# Designing a minibinder against a YcxB-like protein

The target was a YcxB-like protein from Bacillota.

Target sequence: MHGPNGKHVTKITWDEFVKWQRWDEWPERLDNPPLTVETTFWYKEKEYMVTSLRGEYVIVTQPDFTEIICNKNFLTLLNMPFDNQKSFKELIGEFQFEN

Starting binder sequence: SLEIEMDVKKVLKSKKIKLYIDGNLIAEGELRPKPIGDDNFYLLAPEDFETGTVYTLNLKKEDGEWKLRRFFIRNEDGIRELKDGTVKVIAI

A model of the two together, with the target as the first chain:
Amino acid sequence: MHGPNGKHVTKITWDEFVKWQRWDEWPERLDNPPLTVETTFWYKEKEYMVTSLRGEYVIVTQPDFTEIICNKNFLTLLNMPFDNQKSFKELIGEFQFEN
Amino acid sequence: SLEIEMDVKKVLKSKKIKLYIDGNLIAEGELRPKPIGDDNFYLLAPEDFETGTVYTLNLKKEDGEWKLRRFFIRNEDGIRELKDGTVKVIAI
Repeated sequence: MHGPNGKHVTKITWDEFVKWQRWDEWPERLDNPPLTVETTFWYKEKEYMVTSLRGEYVIVTQPDFTEIICNKNFLTLLNMPFDNQKSFKELIGEFQFEN
Repeated sequence: SLEIEMDVKKVLKSKKIKLYIDGNLIAEGELRPKPIGDDNFYLLAPEDFETGTVYTLNLKKEDGEWKLRRFFIRNEDGIRELKDGTVKVIAI
């Protein structure tokens, strides 16, 4: 499946996202796992990035990098409301990740 | 368009690299390769991880060759994307 502008994208599950972040390498951080891989995804024709800025984890739009949500705890960020009271985790099956 | 010049095997075995953009030395830093998916990976080469500029290279192996797909620059002022240029990575 191709995202906007013909870029190669793929769908991933939550378990695949967790593997991409390699959280098993930080067993001491089960409640506040690290962001280890910046991730670009498409949702409803909009492009986003999961990253960190100024000591917080964020989801921003692209190409303007406008902050949508932020939190000092990555797991909290991924479970807080992202769109229509649904979280990143709840919506991940609808995202298309740049691969 | 982005072009990449890098010996990926040598760079992945190195703890430190030099990063050039269009022939200019931009940074020296610790390499943190983070493979994603089948043959994708990101490299992080921060000059100073806590207070410095972080460079993120999204690399993908296509037809036996590594291609630079995205290049982000992140610091206290925000995030920007380099969309054109030649990026060179040299293992130290």

Nothing was measured in a laboratory: every structure and every effect described here was predicted by a computer model.

## Round 1: I36L, F72V and R74T

Substituting I36L, F72V and R74T into the starting binder, the first parent, gave a large predicted loss. In the parent, loop residue I36 lay against target W20 and V37. On binder strand 7, F72 packed against target M49, Q62 and F65, while R74 formed a salt bridge with target E38 and hydrogen bonds to S52. The variant could not be placed reliably and was dropped. Valine and threonine may have been too short to reach these partners, but the three effects could not be separated.

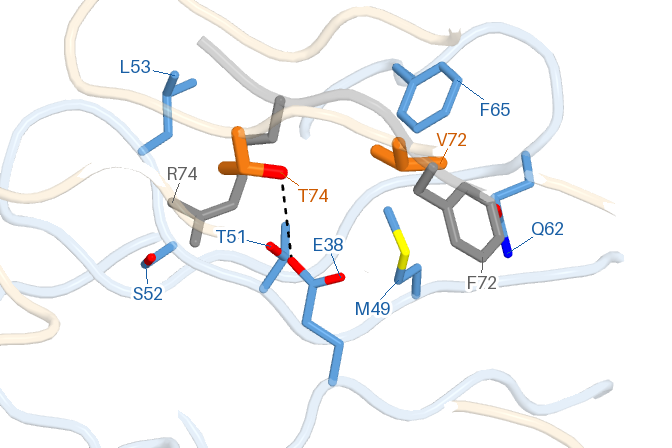
R74T and F72V, with old side chains in gray, new ones in orange, and target residues including E38, M49, S52 and F65 in blue. These views use one predicted model apiece and draw its polar contacts as dashes; the description keeps to bonds found in a majority of the models.

## Round 2: G37L, Y42L and G78S

With G37L, Y42L and G78S, the binder was far less likely to bind, by the model, and the parent was kept. Y42, on strand 4, had rested on target V37 and E38 and hydrogen-bonded to the E38 backbone. The glycines, in a loop and on strand 8, had only grazed the target. No dependable complex emerged, perhaps because leucine lacks tyrosine's ring and hydroxyl, or because the glycine sites had little room.

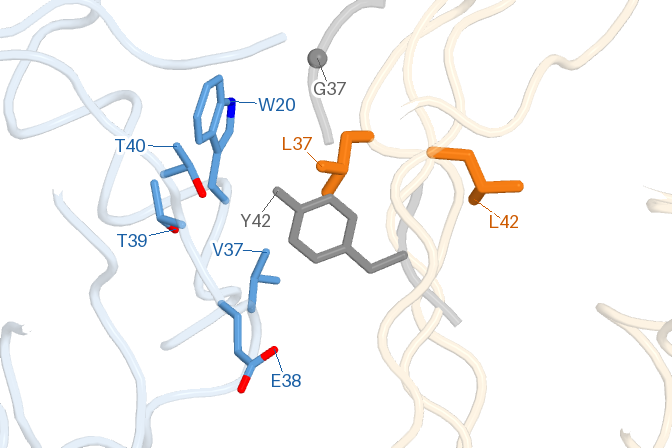
Y42L and G37L overlaid on the parent's pose, near target W20, V37 and E38.

## Round 3: E81F

E81F alone produced a large predicted loss and was discarded. E81 sat on strand 8 at the fringe of the interface, just brushing target Q62 and F65. With phenylalanine there, the model found no convincing binding position, a result that such faint contacts did not explain.

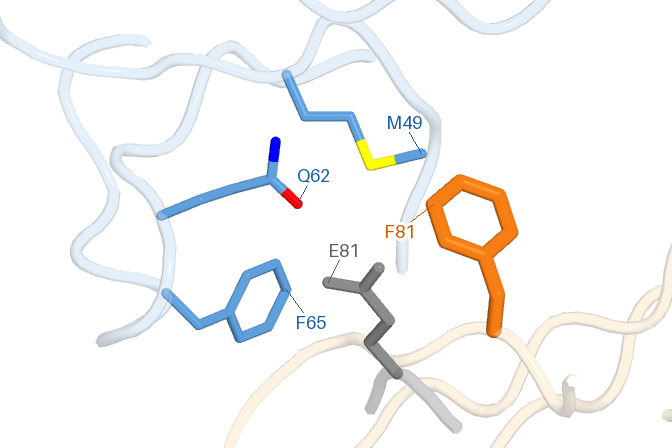
E81F with target M49, Q62 and F65.

## Round 4: R74P, R80V and E81M

The combination of R74P, R80V and E81M was rejected after a steep predicted loss. R74 had held target E38 and S52, whereas R80 and E81, on strand 8, only skimmed the area around target F65. The variant's placement was uncertain. Proline both removes the charge and tends to disrupt strands, making R74P a plausible cause, although this round did not isolate it.

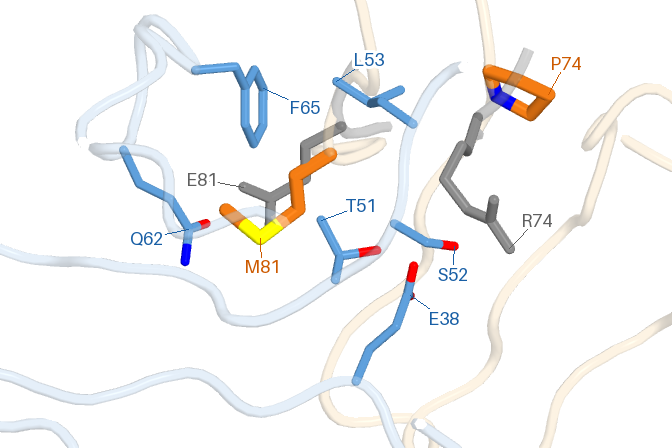
R74P and E81M superimposed on the parent's pose, with target E38, S52, Q62 and F65.

## Round 5: R74F

By the model, R74F made binding much less likely, so the parent stood. Phenylalanine offered bulk but could replace neither the salt bridge to target E38 nor the hydrogen bonds to target S52, and no reliable complex was predicted. This polar patch appeared to need more than a large side chain.

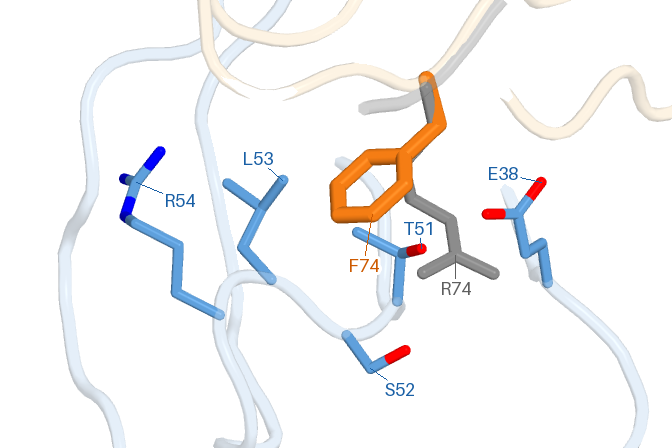
R74F laid over the parent's pose, beside target E38, T51 and S52.

## Round 6: I79L

A large predicted loss followed I79L, which was not retained. On strand 8, I79 had nestled against a hydrophobic patch formed by target M49, L53 and F65. The leucine variant had no well-defined position on the target. The two side chains share size and hydrophobicity, so shape may have mattered: isoleucine branches closer to the backbone and generally suits strands better.

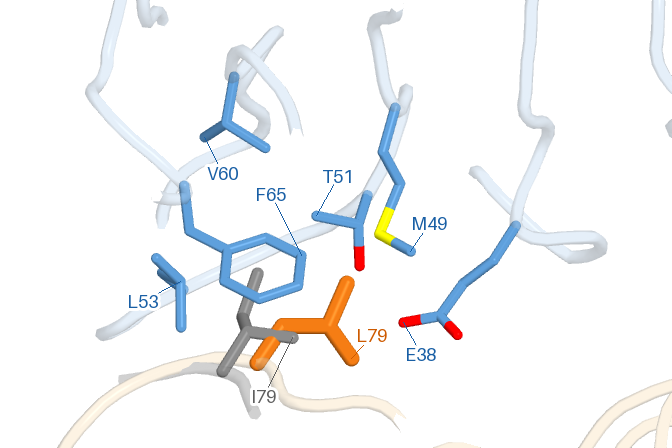
I79L overlaid on the parent's pose, among target M49, L53 and F65.

## Round 7: R70Y

R70Y left the binder far less likely to bind, by the model, and was set aside. From strand 7, R70 had formed salt bridges with target E47 and E98 and a hydrogen bond to Q62, despite the like charge of target K7 nearby. A neutral tyrosine cannot make those bridges, which probably explained why the variant could not be placed with confidence.

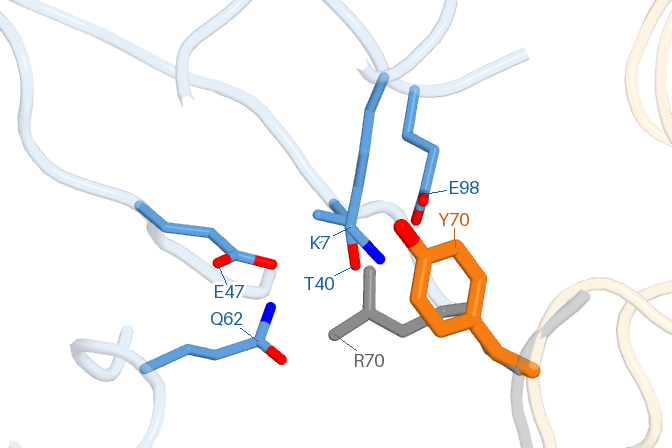
R70Y superimposed on the parent's pose, with target K7, E47, Q62 and E98.

## Round 8: K60R

K60R gave a predicted gain, and the variant became the parent. K60, on strand 6, had touched target N99 and hydrogen-bonded to its backbone. Arginine kept that bond and added both packing and a hydrogen bond with target H8, suggesting that its broad guanidinium group could span the two sites. Elsewhere, binder K34 and P35 met target W20, while binder I36 left target V37.

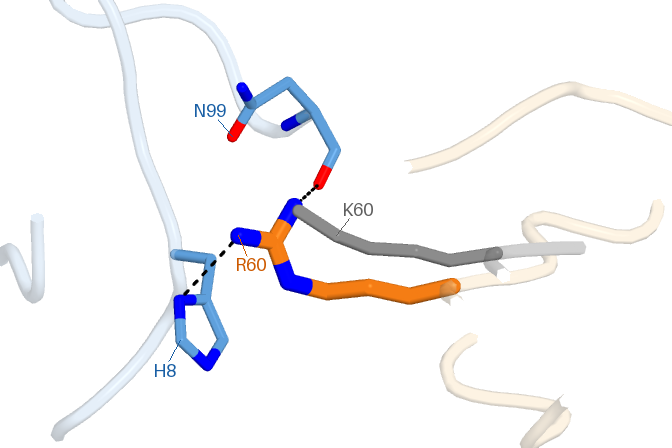
K60R with target H8 and N99.

## Round 9: G37P, N58L and E76R

Together, G37P, N58L and E76R made binding more likely, by the model, and all three were carried forward. Loop residue G37 had lacked a stable contact, whereas proline lay against target W20 and hydrogen-bonded through its backbone to target N99. On strand 6, leucine packed against target E98 and N99, which N58 had scarcely reached. Loop position 76 kept its backbone hydrogen bond to target R54. The added packing may have helped, but the binder also shifted, and no single substitution could be credited.

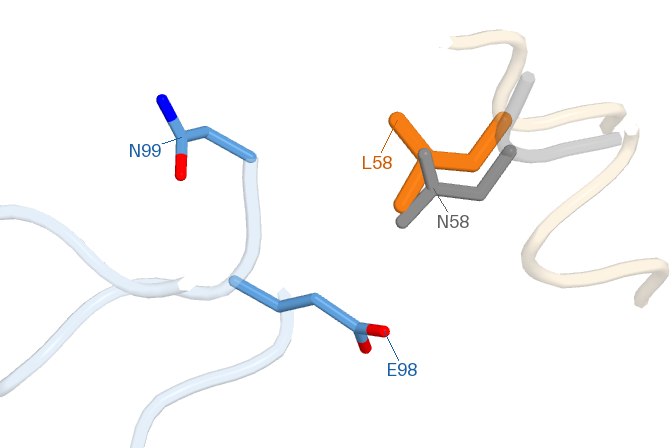
N58L with target E98 and N99.

## Round 10: L43P

L43P brought a large predicted loss and was dropped. L43, on strand 4, had made only glancing contact with the target stretch from L35 to E38, yet the proline variant had no trustworthy pose. Proline lacks a backbone NH and restricts backbone geometry, so it may have distorted the strand.

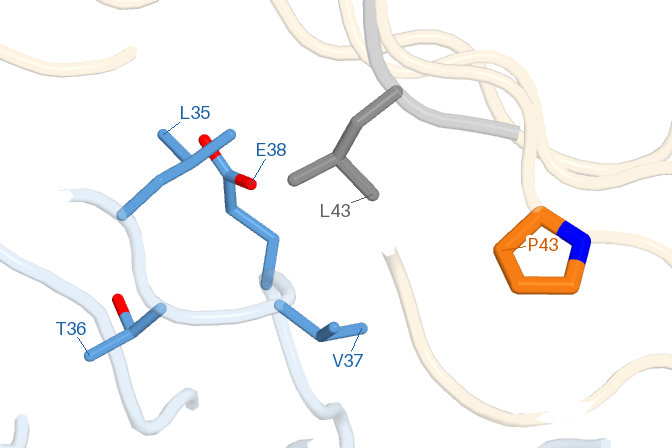
L43P laid over the parent's pose, alongside target L35, T36, V37 and E38.

## Round 11: L43Q

L43Q brought a predicted gain and was taken into the parent. Where leucine had hardly met the target, glutamine packed against V37 and hydrogen-bonded to the E38 backbone. Its amide probably suited this exposed backbone better than a hydrocarbon did. The pose shifted too: binder K34 gained a backbone hydrogen bond to target R22, and binder P35 and F41 reached target V37 and N99, respectively. Binder I79 lost contact with target M49.

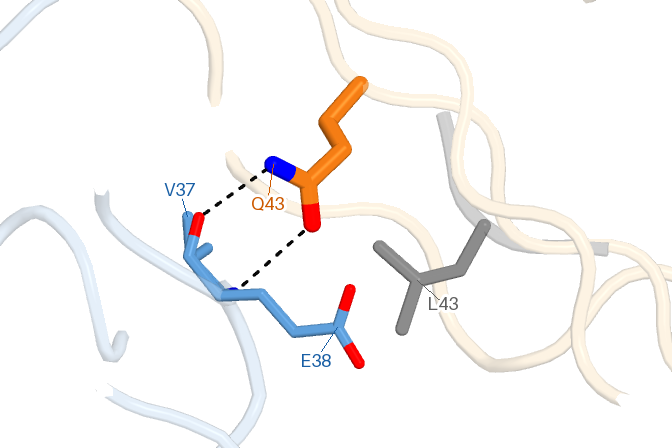
L43Q with target V37 and E38, the old binder overlaid on the new pose.

## Round 12: K34E, R70Y and N75V

A variant carrying K34E, R70Y and N75V was much less likely to bind, by the model, and was not kept. Loop residue K34 had bonded to target R22 through its backbone, and N75, on strand 7, had only brushed target L53. R70 had still bridged target E47 and E98. No reliable complex was found. R70Y alone had done the same to an earlier parent and may have sufficed here, leaving the other two effects unknown.

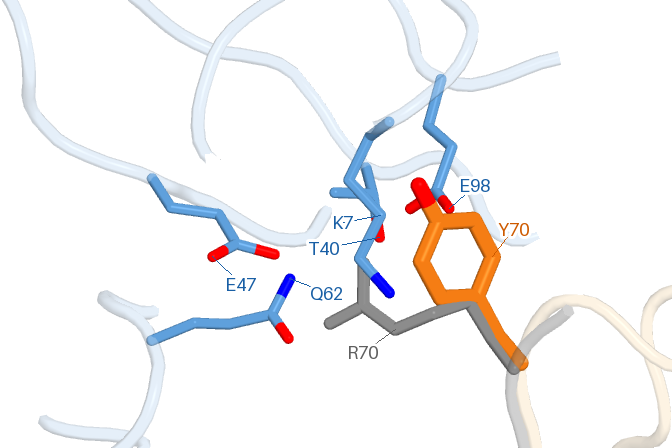
R70Y overlaid on the parent's pose, near target K7, E47, Q62 and E98.

## Round 13: R74S

R74S resulted in a heavy predicted loss, leaving the parent unchanged. In this parent, R74 packed against target E38, paired with its charge, and hydrogen-bonded to target T51 and S52. Serine, although polar, was apparently too short to hold any lasting contact. The hydrogen bonds from binder T56 to target E38 and from binder K34 to target R22 also disappeared.

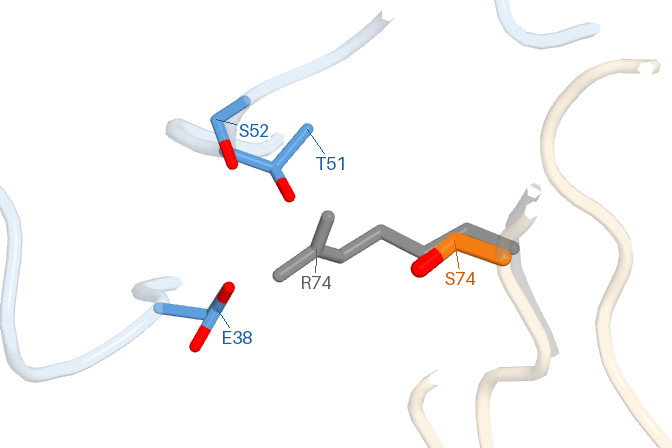
R74S with target E38, T51 and S52.

## Round 14: P37G

The reversion P37G left predicted binding essentially unchanged, and the parent kept its proline. By now P37 had no persistent target contact, and glycine merely grazed target W20. Nearby contacts were traded, with binder I36 replacing P35 against target V37. Proline therefore seemed to contribute little in this parent, whatever its role in round 9.

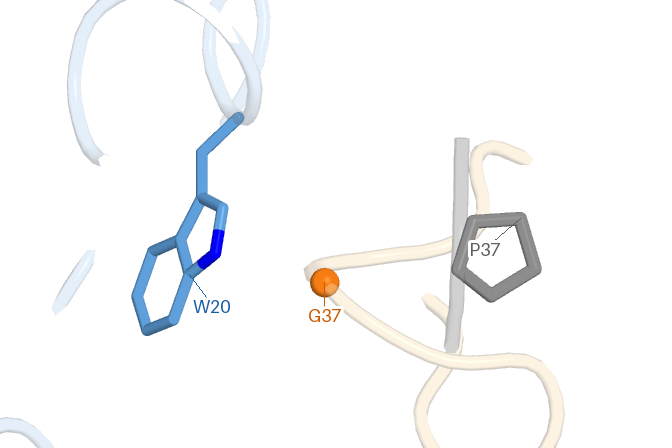
P37G beside target W20, the old binder superimposed on the new pose.

## Round 15: R74K

With R74K, binding became far less likely, by the model, and arginine stayed. Lysine preserved the salt bridge to target E38 and the hydrogen bonds to target T51 and S52, but no longer packed against E38. Binder T56 also lost its packing and hydrogen bond with that glutamate, and binder K34 its bond to target R22. Charge alone seemed insufficient; arginine's longer reach and flat guanidinium group may have kept the surrounding contacts aligned.

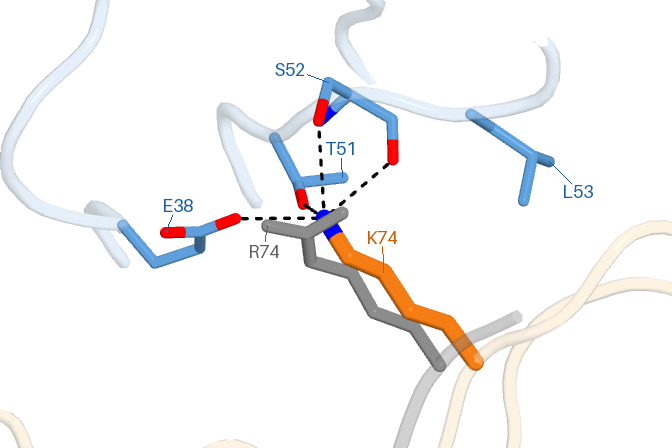
R74K with target E38, T51, S52 and L53.

## Round 16: F72Y

F72Y caused a large predicted loss and was rejected. Tyrosine retained the ring's contacts with target M49, Q62 and F65 and added hydrogen bonds to target T40 and Q62. However, binder R70 lost its own bond to Q62, and binder T56 lost its hold on target E38. The extra hydroxyl may have competed with R70 and nudged the interface, so that the new bonds cost more than they supplied.

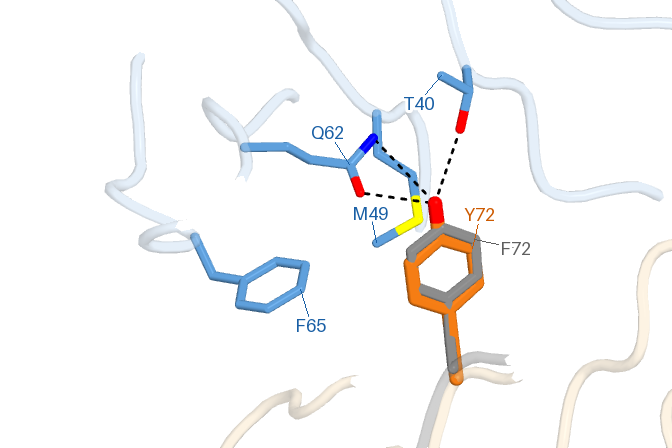
F72Y with target T40, M49, Q62 and F65.

## What the predictions favored

The best design combined G37P, L43Q, N58L, K60R and E76R. By the model, it was far more likely to bind than the starting binder, and its interface was predicted with confidence.

Final binder sequence: SLEIEMDVKKVLKSKKIKLYIDGNLIAEGELRPKPIPDDNFYQLAPEDFETGTVYTLLLRKEDGEWKLRRFFIRNRDGIRELKDGTVKVIAI

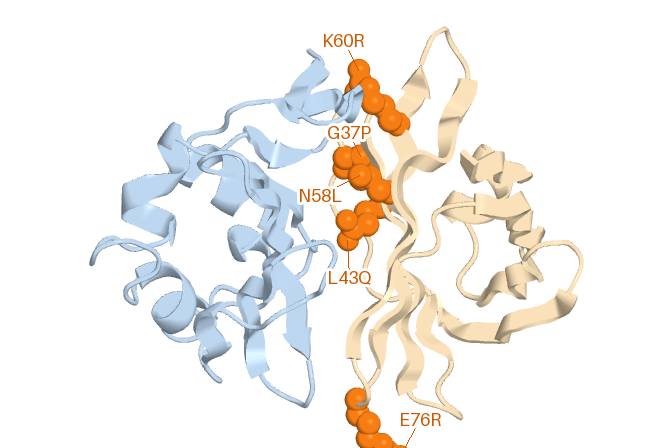
The final complex, with the target in pale blue, the binder in pale orange, and side chains that differ from the start as orange spheres.

The predictions favored a core on binder strands 7 and 8 that matched both charge and shape. Arginine at 74 engaged target E38, T51 and S52, with binder T56 also holding E38, and arginine at 70 paired with target E47 and E98. Phenylalanine at 72 and isoleucine at 79 together covered the hydrophobic patch of target M49, L53 and F65.

Around this core, the model preferred long hydrogen-bonding side chains: glutamine at 43 for the target E38 backbone, and arginine at 60 for target H8. L58 and R76 arrived in a favorable group but were never tested alone, and position 37 accepted either proline or glycine.

The predictions argued against proline in strand 4, phenylalanine at 81, and removing either core arginine. Even the conservative substitutions R74K, F72Y and I79L brought large predicted losses, so the favored course was to preserve the core side chains and add contacts at their edges.